Nanobody binding to a YolD-like family protein

The binder, a nanobody (VHH), covers a largely helical surface of a YolD-like family protein from Bacillus sp. FSL K6-3431. This surface combines a helix bearing acidic, aromatic and aliphatic side chains with a neighbouring strand region that presents a methionine and a lysine. Every structure and outcome described here comes from computational prediction, and none has been confirmed by experiment.

Target sequence, which may be one domain of the protein: MLAVPKPKKARKESKATPKLTEEDYIEIGERISEAYEFESTITITTFRNRKHEKFTGIITGMNAGTKMIDLDTGEIDHIKISVNIIVCAIRKIPVRESGD

Starting nanobody: QVQLQESGGGLVQTGGSLRLSCKASGRTSGINLYAWSRQAPGKQREFVASIFWESGGTYYSGSVKGRFTVSRDNAKETVYLQMNDLKPEDSAVYYCAASEFFIPFLQAEFWDYWGRGTQVTVSS

Backbone model:
């Protein structure tokens, strides 16, 4: 199967800091907590240095002392995400896909 | 830093009501998120409810939603948990907690301050 190349666009990375509501914080906490408990896939969006980043994987650890979440994205080293910079969390909803 | 002291626990019959209090002493300018959790013997500590101090906004676990109400009194620096329609499954040590962050995680590890707990026993 030939992979279709994704166009690499230079997108404007300068954005204002997102203003989160209490409802946003509740949703983030609920989704992360559930994804951790059930070992389900989650996409976490962070905002730092005027840049959004997205990370998709399974939460393998939560460290209260450092306020960090360990995320297994399939790479050898896990991604560590500070809870201070999380602005969105979405549990992956299954979509119809070819078999694996 | 905040110090938390719970009171109001006791013995109550099924279907009864009880109100817990959590006195939050000390500086609170950076502390806006408070919660109640509970732990029954042989079980893990379970999130019950949270409240944002400044707005009064609340969030409840599914097991208590509709029966429990969390509130706060700014002048008394106190968080309350009104528990109605109590069931034997609600028997536990109830803990007050606070966090320096804005996200109400269900995991106890992300709550920075804890009270010593107050026992609630619901008899049949």
């Amino acid at each position: 199967m030939l992979a279709v190349p994704k166009p690499k666009k230079a997108r404007k990375e300068s954005k204002a800091t997102p203003k989160l509501t209490e409802e946003d914080y509740i949703e983030i906490g609920e989704r992360i907590s559930e994804a951790y408990e059930f070992e389900s896939t989650i996409t976490i969006t962070t905002f730092r240095n005027r840049k959004h980043e997205k990370f998709t994987g399974i939460i393998t650890g939560m460290n209260a002392g450092t306020k960090m979440i360990d995320l297994d994205t399939g790479e050898i080293d896990h991604i560590k995400i500070s809870v201070n910079i999380i602005v969105c969390a979405i549990r992956k909803i299954p979509v119809r896909e070819s078999g694996d | 830093q905040v110090q938390l002291q719970e009171s109001g626990g006791g013995l109550v019959q099924t279907g009864g009501s009880l109100r817990l209090s959590c006195k939050a002493s000390g500086r609170t300018s950076g502390i806006n998120l408070y919660a109640w959790s509970r732990q029954a013997p042989g079980k893990q500590r379970e999130f019950v409810a949270s409240i944002f101090w400044e707005s009064g906004g609340t969030y409840y676990s599914g097991s208590v939603k509709g029966r429990f109400t969390v509130s706060r009194d700014n002048a008394k620096e106190t968080v309350y948990l009104q528990m109605n329609d109590l069931k034997p499954e609600d028997s536990a040590v109830y803990y007050c907690a606070a966090s320096e962050f804005f996200i109400p995680f269900l995991q106890a590890e992300f709550w920075d301050y804890w009270g010593r707990g107050t026992q609630v026993t619901v008899s049949s």

Numbering is sequential along each chain and follows no antibody scheme. Target residues are labelled as such, and all others belong to the binder.

In the starting complex, F52, S55 and Y59 of CDR2 lie along target E22, I26 and E30. CDR3 lays a hydrophobic stretch, F101 to F105, across a patch that includes target Y25, I28, I32, M62 and V83. Further along that loop, L106 and Q107 hydrogen bond to target S33, and D112 forms a salt bridge with target K67. Each design is made from, and compared with, the reference, meaning the best design so far.

1. The CDR2 edit S55->G is predicted to be advantageous. Serine hydrogen bonds to target E22, and glycine holds the same partner through its backbone. The backbone of G57 also bonds to target E22, while F52 reaches target Y25 and I103 reaches target I86. Removing the serine may let the turn settle with its backbone amides facing the carboxylate. This design becomes the reference.

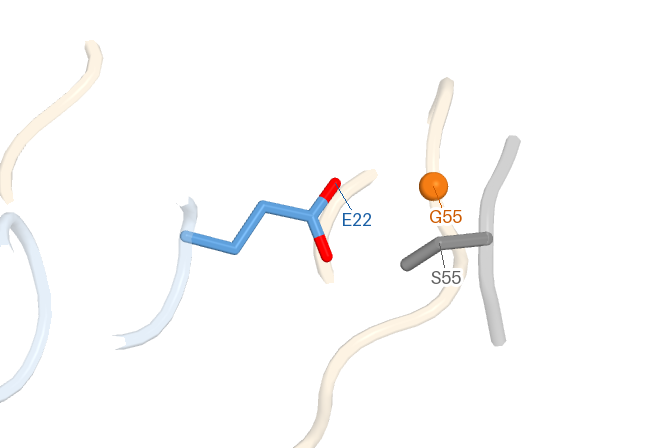
S55->G beside target E22, with the old side chain in gray, the new residue in orange and target residues in blue. Each close-up shows one of several predicted models, with close polar atoms joined by dashes; the description keeps to bonds found in a majority of the models.

2. Combining F52->Y in CDR2 with F101->D in CDR3 ranks worse. Tyrosine stays against target E22 and I26 but loses target Y25. Aspartate gains a salt bridge with target K67 and gives up target V83, while I103 and F105 lose target I86 and I69, respectively. The added charge pair apparently fails to offset the lost nonpolar contact, although neither edit can be blamed alone. Both are dropped.

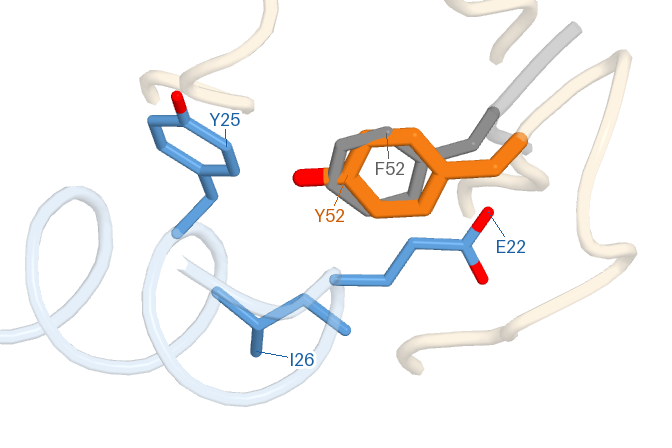
F52->Y with target E22, Y25 and I26.

3. I103->M, in the hydrophobic stretch of CDR3, underperforms in silico. Methionine touches target Y25, I28 and I86 just as isoleucine does, and nearby F105 exchanges target I69 for target G29. These contacts do not clearly explain the result, though a flexible methionine may cost more to hold in place than a branched isoleucine. The reference keeps I103.

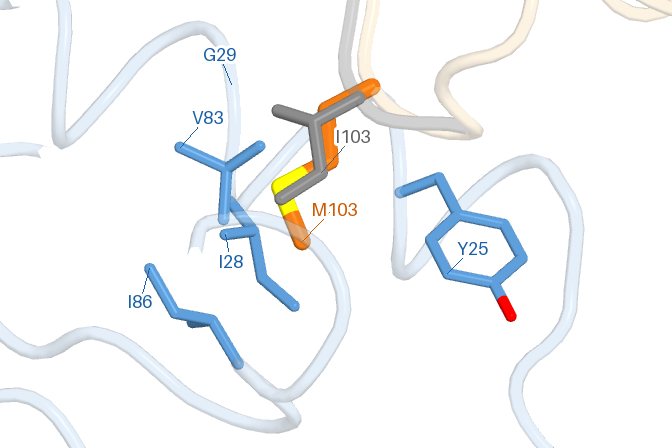
I103->M among target Y25, I28, G29, V83 and I86.

4. Y59->L in CDR2 is computed to be unfavorable. Leucine still rests against target I26 and E30, but it has neither the flat ring of tyrosine nor the hydroxyl that bonds to target E30. The contacts of I103 with target I86 and of F105 with target I69 also disappear. A purely aliphatic side chain may be a poor match for this partly charged site, and the edit is set aside.

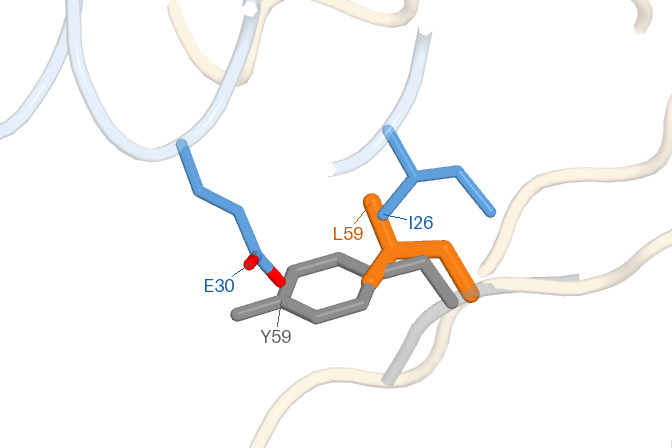
Y59->L next to target I26 and E30.

5. The adjacent CDR3 edits F101->S and F102->K are together predicted to boost binding. F101 lies against target K67 and V83, whereas serine has no lasting contact with the target. Lysine takes over the contact of F102 with target Y25, plausibly through its methylene chain. The G56 backbone gains a hydrogen bond to target E22, and F105 loses target I69. Both rings thus appear dispensable, but the source of the gain is unclear. The pair is carried forward in the new reference.

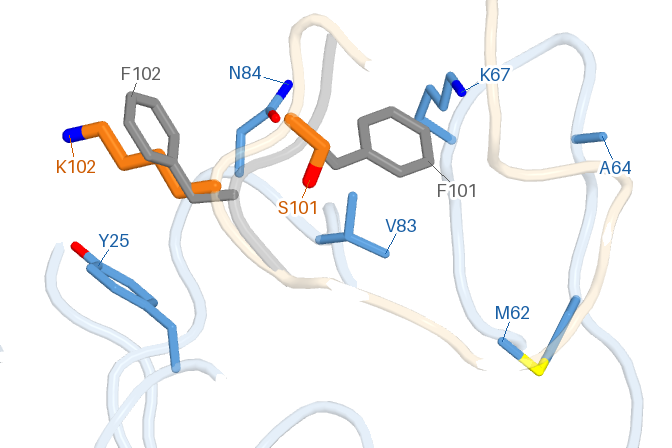
F101->S and F102->K with target residues including Y25, K67 and V83.

6. Y59->F is predicted to be tolerated, ranking about level with the reference. Removing the hydroxyl eliminates the hydrogen bond to target E30, while the ring remains against target I26 and E30. Set beside the leucine of design 4, this suggests that the bond is expendable when an aromatic ring covers the site. The reference retains tyrosine.

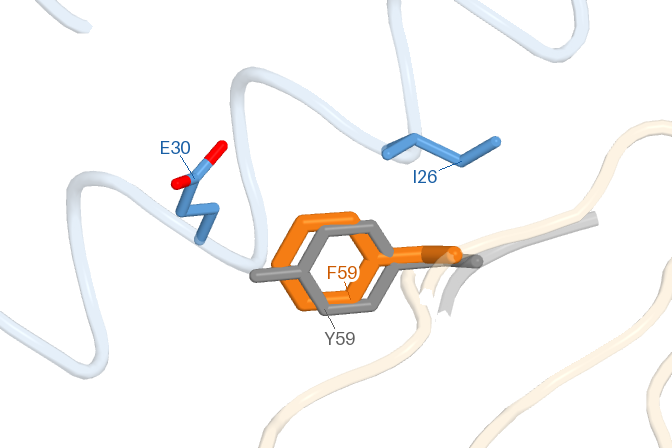
Y59->F next to target I26 and E30.

7. F52->L in CDR2 is predicted to be severely damaging. Phenylalanine spans target E22, Y25 and I26, whereas leucine reaches only target E22. I103 also loses its contact with target Y25. The broad ring probably fills the space where CDR2 and CDR3 meet on the helix, a role that hydrophobicity alone does not fulfil. F52 stays.

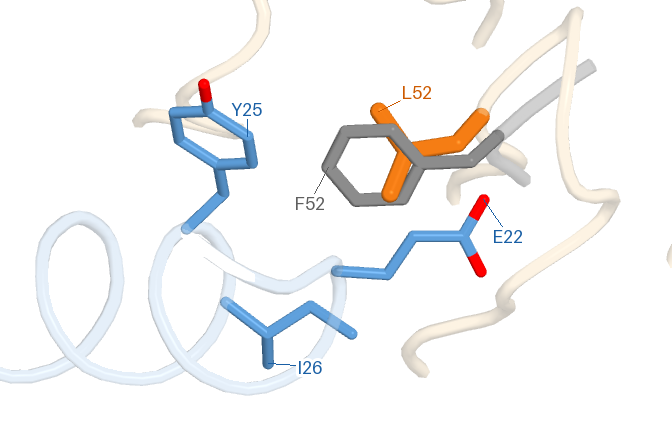
F52->L with target E22, Y25 and I26.

8. A design carrying Q107->N and D112->E, both in CDR3, outperforms the reference in silico. The shorter asparagine keeps a hydrogen bond to target S33 but withdraws from target Y36 and M62, and F110 shifts from target A64 to target Y36. The longer glutamate preserves the salt bridge with target K67 and touches target A64. E100 now also pairs with target K67, while G56 loses its bond to target E22. Fuller engagement of the lysine is a plausible cause, although this design does not separate the edits. Both enter the reference.

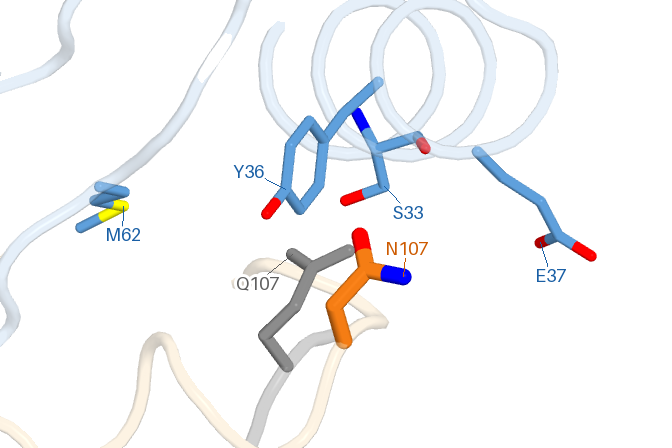
Q107->N near target S33, Y36, E37 and M62.

9. G55->Q in CDR2 is computed to be neutral. The backbone hydrogen bond from glycine to target E22 gives way to simple contact between glutamine and that residue, and the bond from G57 persists. Position 55 therefore does not strictly require glycine, perhaps because the rest of the turn still holds the carboxylate. The reference is unchanged.

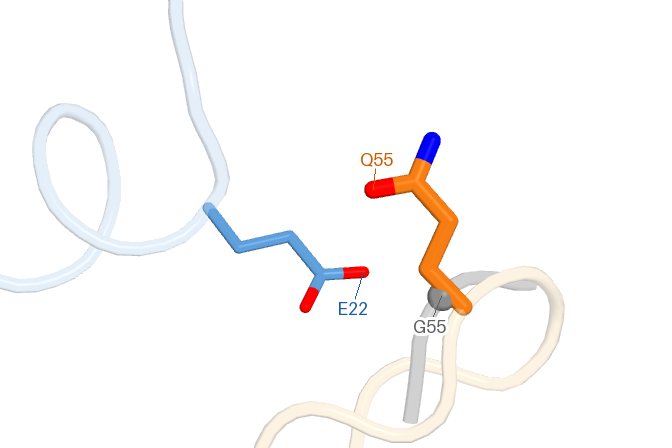
G55->Q beside target E22.

10. Pairing F52->L with G57->N in CDR2 is predicted to diminish binding. Leucine again loses target Y25 and I26. Asparagine touches and hydrogen bonds to target E22, but G55 no longer bonds there. I103 separates from target Y25 and I86, while F110 gains target I32. The resemblance to design 7 points to the missing ring. The penalty is smaller here, but the reference differs, so a partial rescue by asparagine is uncertain. Neither edit is kept.

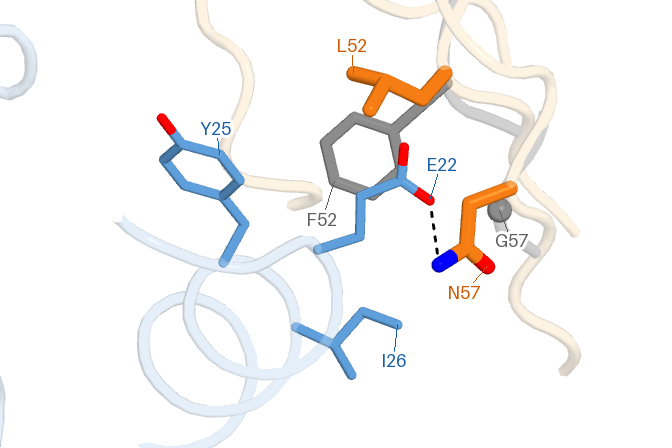
F52->L and G57->N with target E22, Y25 and I26.

11. The CDR3 edits E100->D and F105->L together rank worse. Aspartate retains the salt bridge with target K67 but no longer lies closely against it. Leucine keeps target I32 and M62 and trades target V83 for target G29, while E109 adds a main-chain hydrogen bond with target A64. Both side chains become smaller, and lost reach at either position could account for the result. The reference stands.

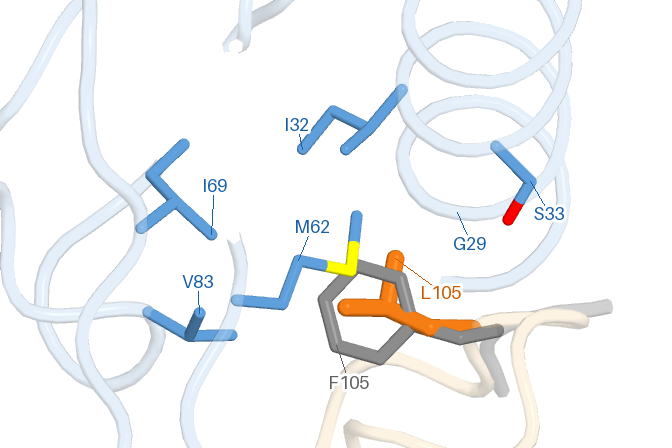
F105->L among target G29, I32, S33, M62, I69 and V83.

12. Y59->Q in CDR2 with K102->R in CDR3 ranks about the same as the reference. Glutamine preserves the contact with target I26 and the hydrogen bond to target E30, though it no longer rests against the latter. Arginine stays on target Y25 and adds a hydrogen bond to it, and L106 comes into contact with target E30. Both replacements seem able to fill the existing roles without net benefit, and neither is adopted.

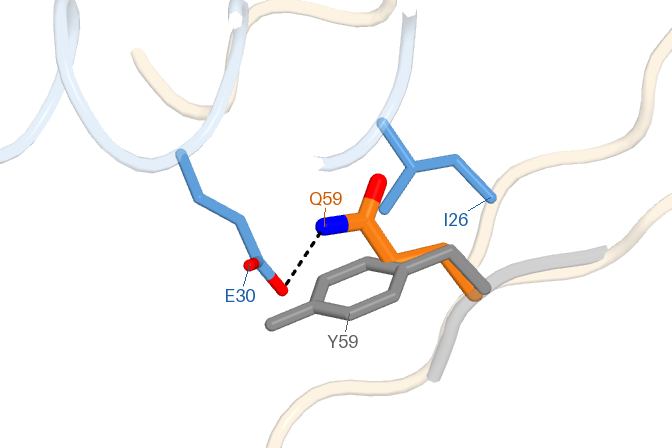
Y59->Q next to target I26 and E30.

13. F52->Y in CDR2 with I103->V in CDR3 is computed to be unfavorable. As in design 2, tyrosine loses target Y25, possibly because its hydroxyl displaces the ring. Valine, one carbon smaller than isoleucine, holds target Y25 and I28 but falls short of target V83 and I86. F105 picks up target G29. Each edit thins the hydrophobic contact, so either may contribute, and both are discarded.

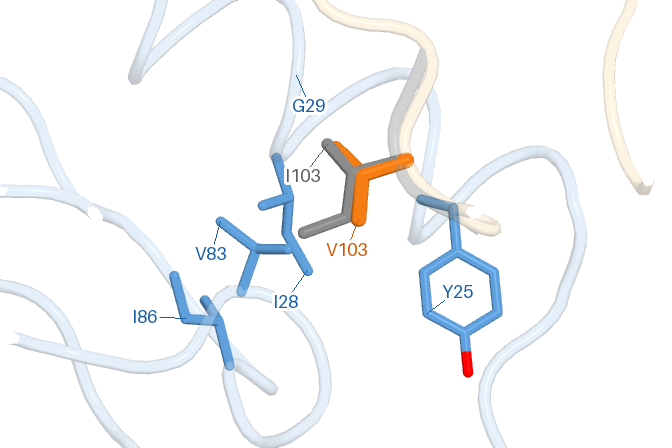
I103->V among target Y25, I28, G29, V83 and I86.

14. P104->W in CDR3 ranks far worse. Proline sits against target Y25 and I26, whereas tryptophan leaves target Y25 and lies over target I26 and E30. F105 gains target G29, and L106 no longer rests against target S33. The compact proline likely both fits the helix surface and constrains the loop backbone in a way that the bulky indole cannot. Proline is retained.

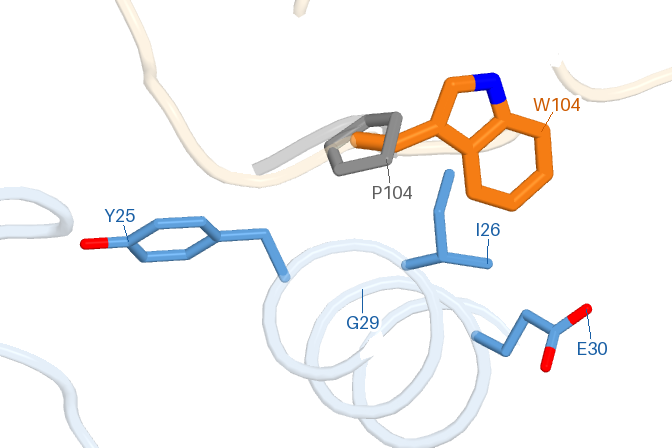
P104->W with target Y25, I26, G29 and E30.

15. G55->T in CDR2 with the reversion E112->D in CDR3 underperforms in silico. Threonine touches and hydrogen bonds to target E22, but the G57 backbone bond is lost. Aspartate keeps its salt bridge with target K67 while losing target A64, and E100 disengages from the lysine. This undoes contacts gained in design 8 and is consistent with a benefit from the longer acid, although threonine may share the blame. The reference keeps G55 and E112.

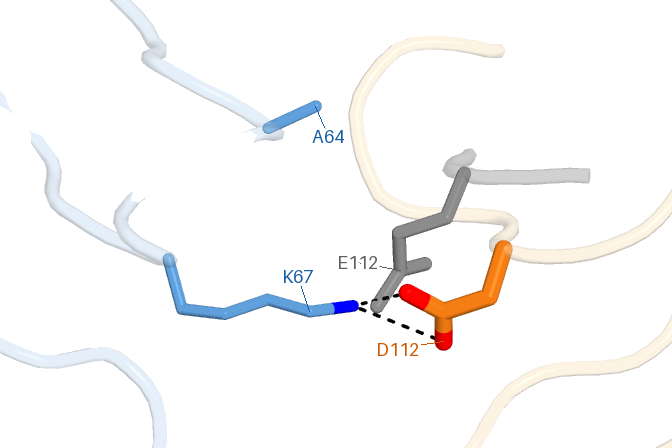
E112->D near target A64 and K67.

16. G55->I in CDR2 with E100->Q in CDR3 is predicted to be damaging. Isoleucine contacts target E22 without the backbone hydrogen bond that glycine makes. Glutamine remains against target K67, but a neutral hydrogen bond replaces the salt bridge. The lost charge, a branched residue in the turn, or both could be responsible. Neither edit is carried forward.

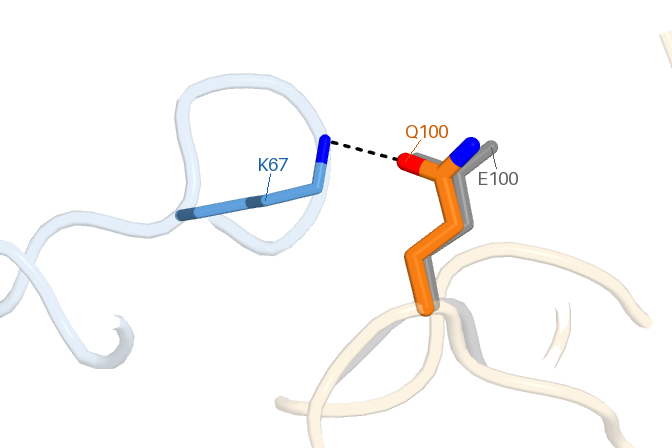
E100->Q beside target K67.

17. Y59->N in CDR2 is predicted to be tolerated, with essentially no change in rank. Like glutamine, asparagine touches target I26 and hydrogen bonds to target E30, and L106 moves against that glutamate as the ring's contact is lost. The variants suggest that position 59 accepts either an aromatic ring or a hydrogen-bonding amide, and leucine offers neither. Y59 remains in the reference.

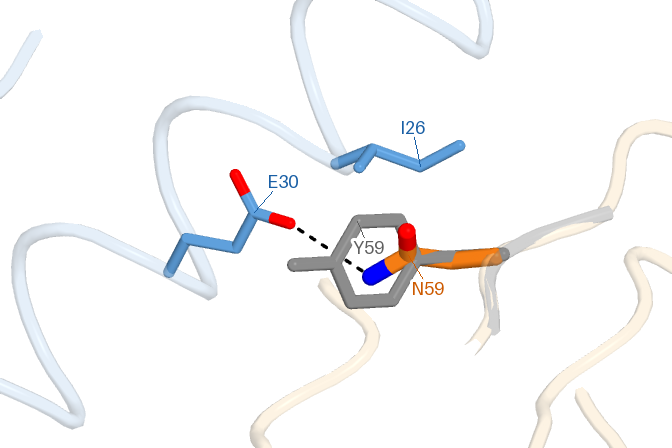
Y59->N next to target I26 and E30.

The best design overall is design 8, which carries S55->G, F101->S, F102->K, Q107->N and D112->E. It ranks far better than the starting nanobody, and its interface is predicted with confidence.

Final nanobody: QVQLQESGGGLVQTGGSLRLSCKASGRTSGINLYAWSRQAPGKQREFVASIFWEGGGTYYSGSVKGRFTVSRDNAKETVYLQMNDLKPEDSAVYYCAASESKIPFLNAEFWEYWGRGTQVTVSS

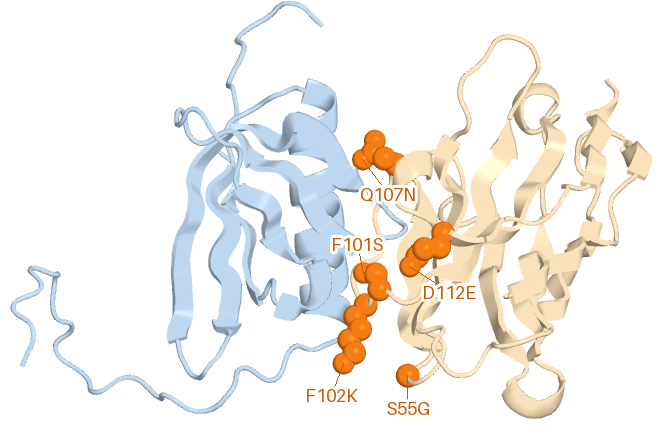
The final complex, with the target in pale blue, the binder in pale orange and the side chains that differ from the start as orange spheres.

The predictions favor a binder that covers target Y25 and I26 with closely fitted nonpolar side chains, namely phenylalanine at position 52 and proline at 104. Isoleucine at 103 and phenylalanine at 105 extend this core over target I28, I32, M62, V83 and I86. Around it, the favored arrangement has a glycine-rich CDR2 turn offering its backbone to target E22, asparagine at 107 bonding to target S33, and glutamates at 100 and 112 pairing with target K67. The preferences at 100, 105, 107 and 112 rest on paired edits and are less certain.

There is more latitude at 59, where aromatic and amide side chains rank alike, and at 101 and 102, where serine and a long basic residue can replace the phenylalanines. The predictions argue most strongly against leucine at 52 and tryptophan at 104, and also against methionine at 103 and leucine at 59. Tyrosine at 52, valine at 103 and branched residues at 55 warrant caution, since they appear only in paired designs that rank worse.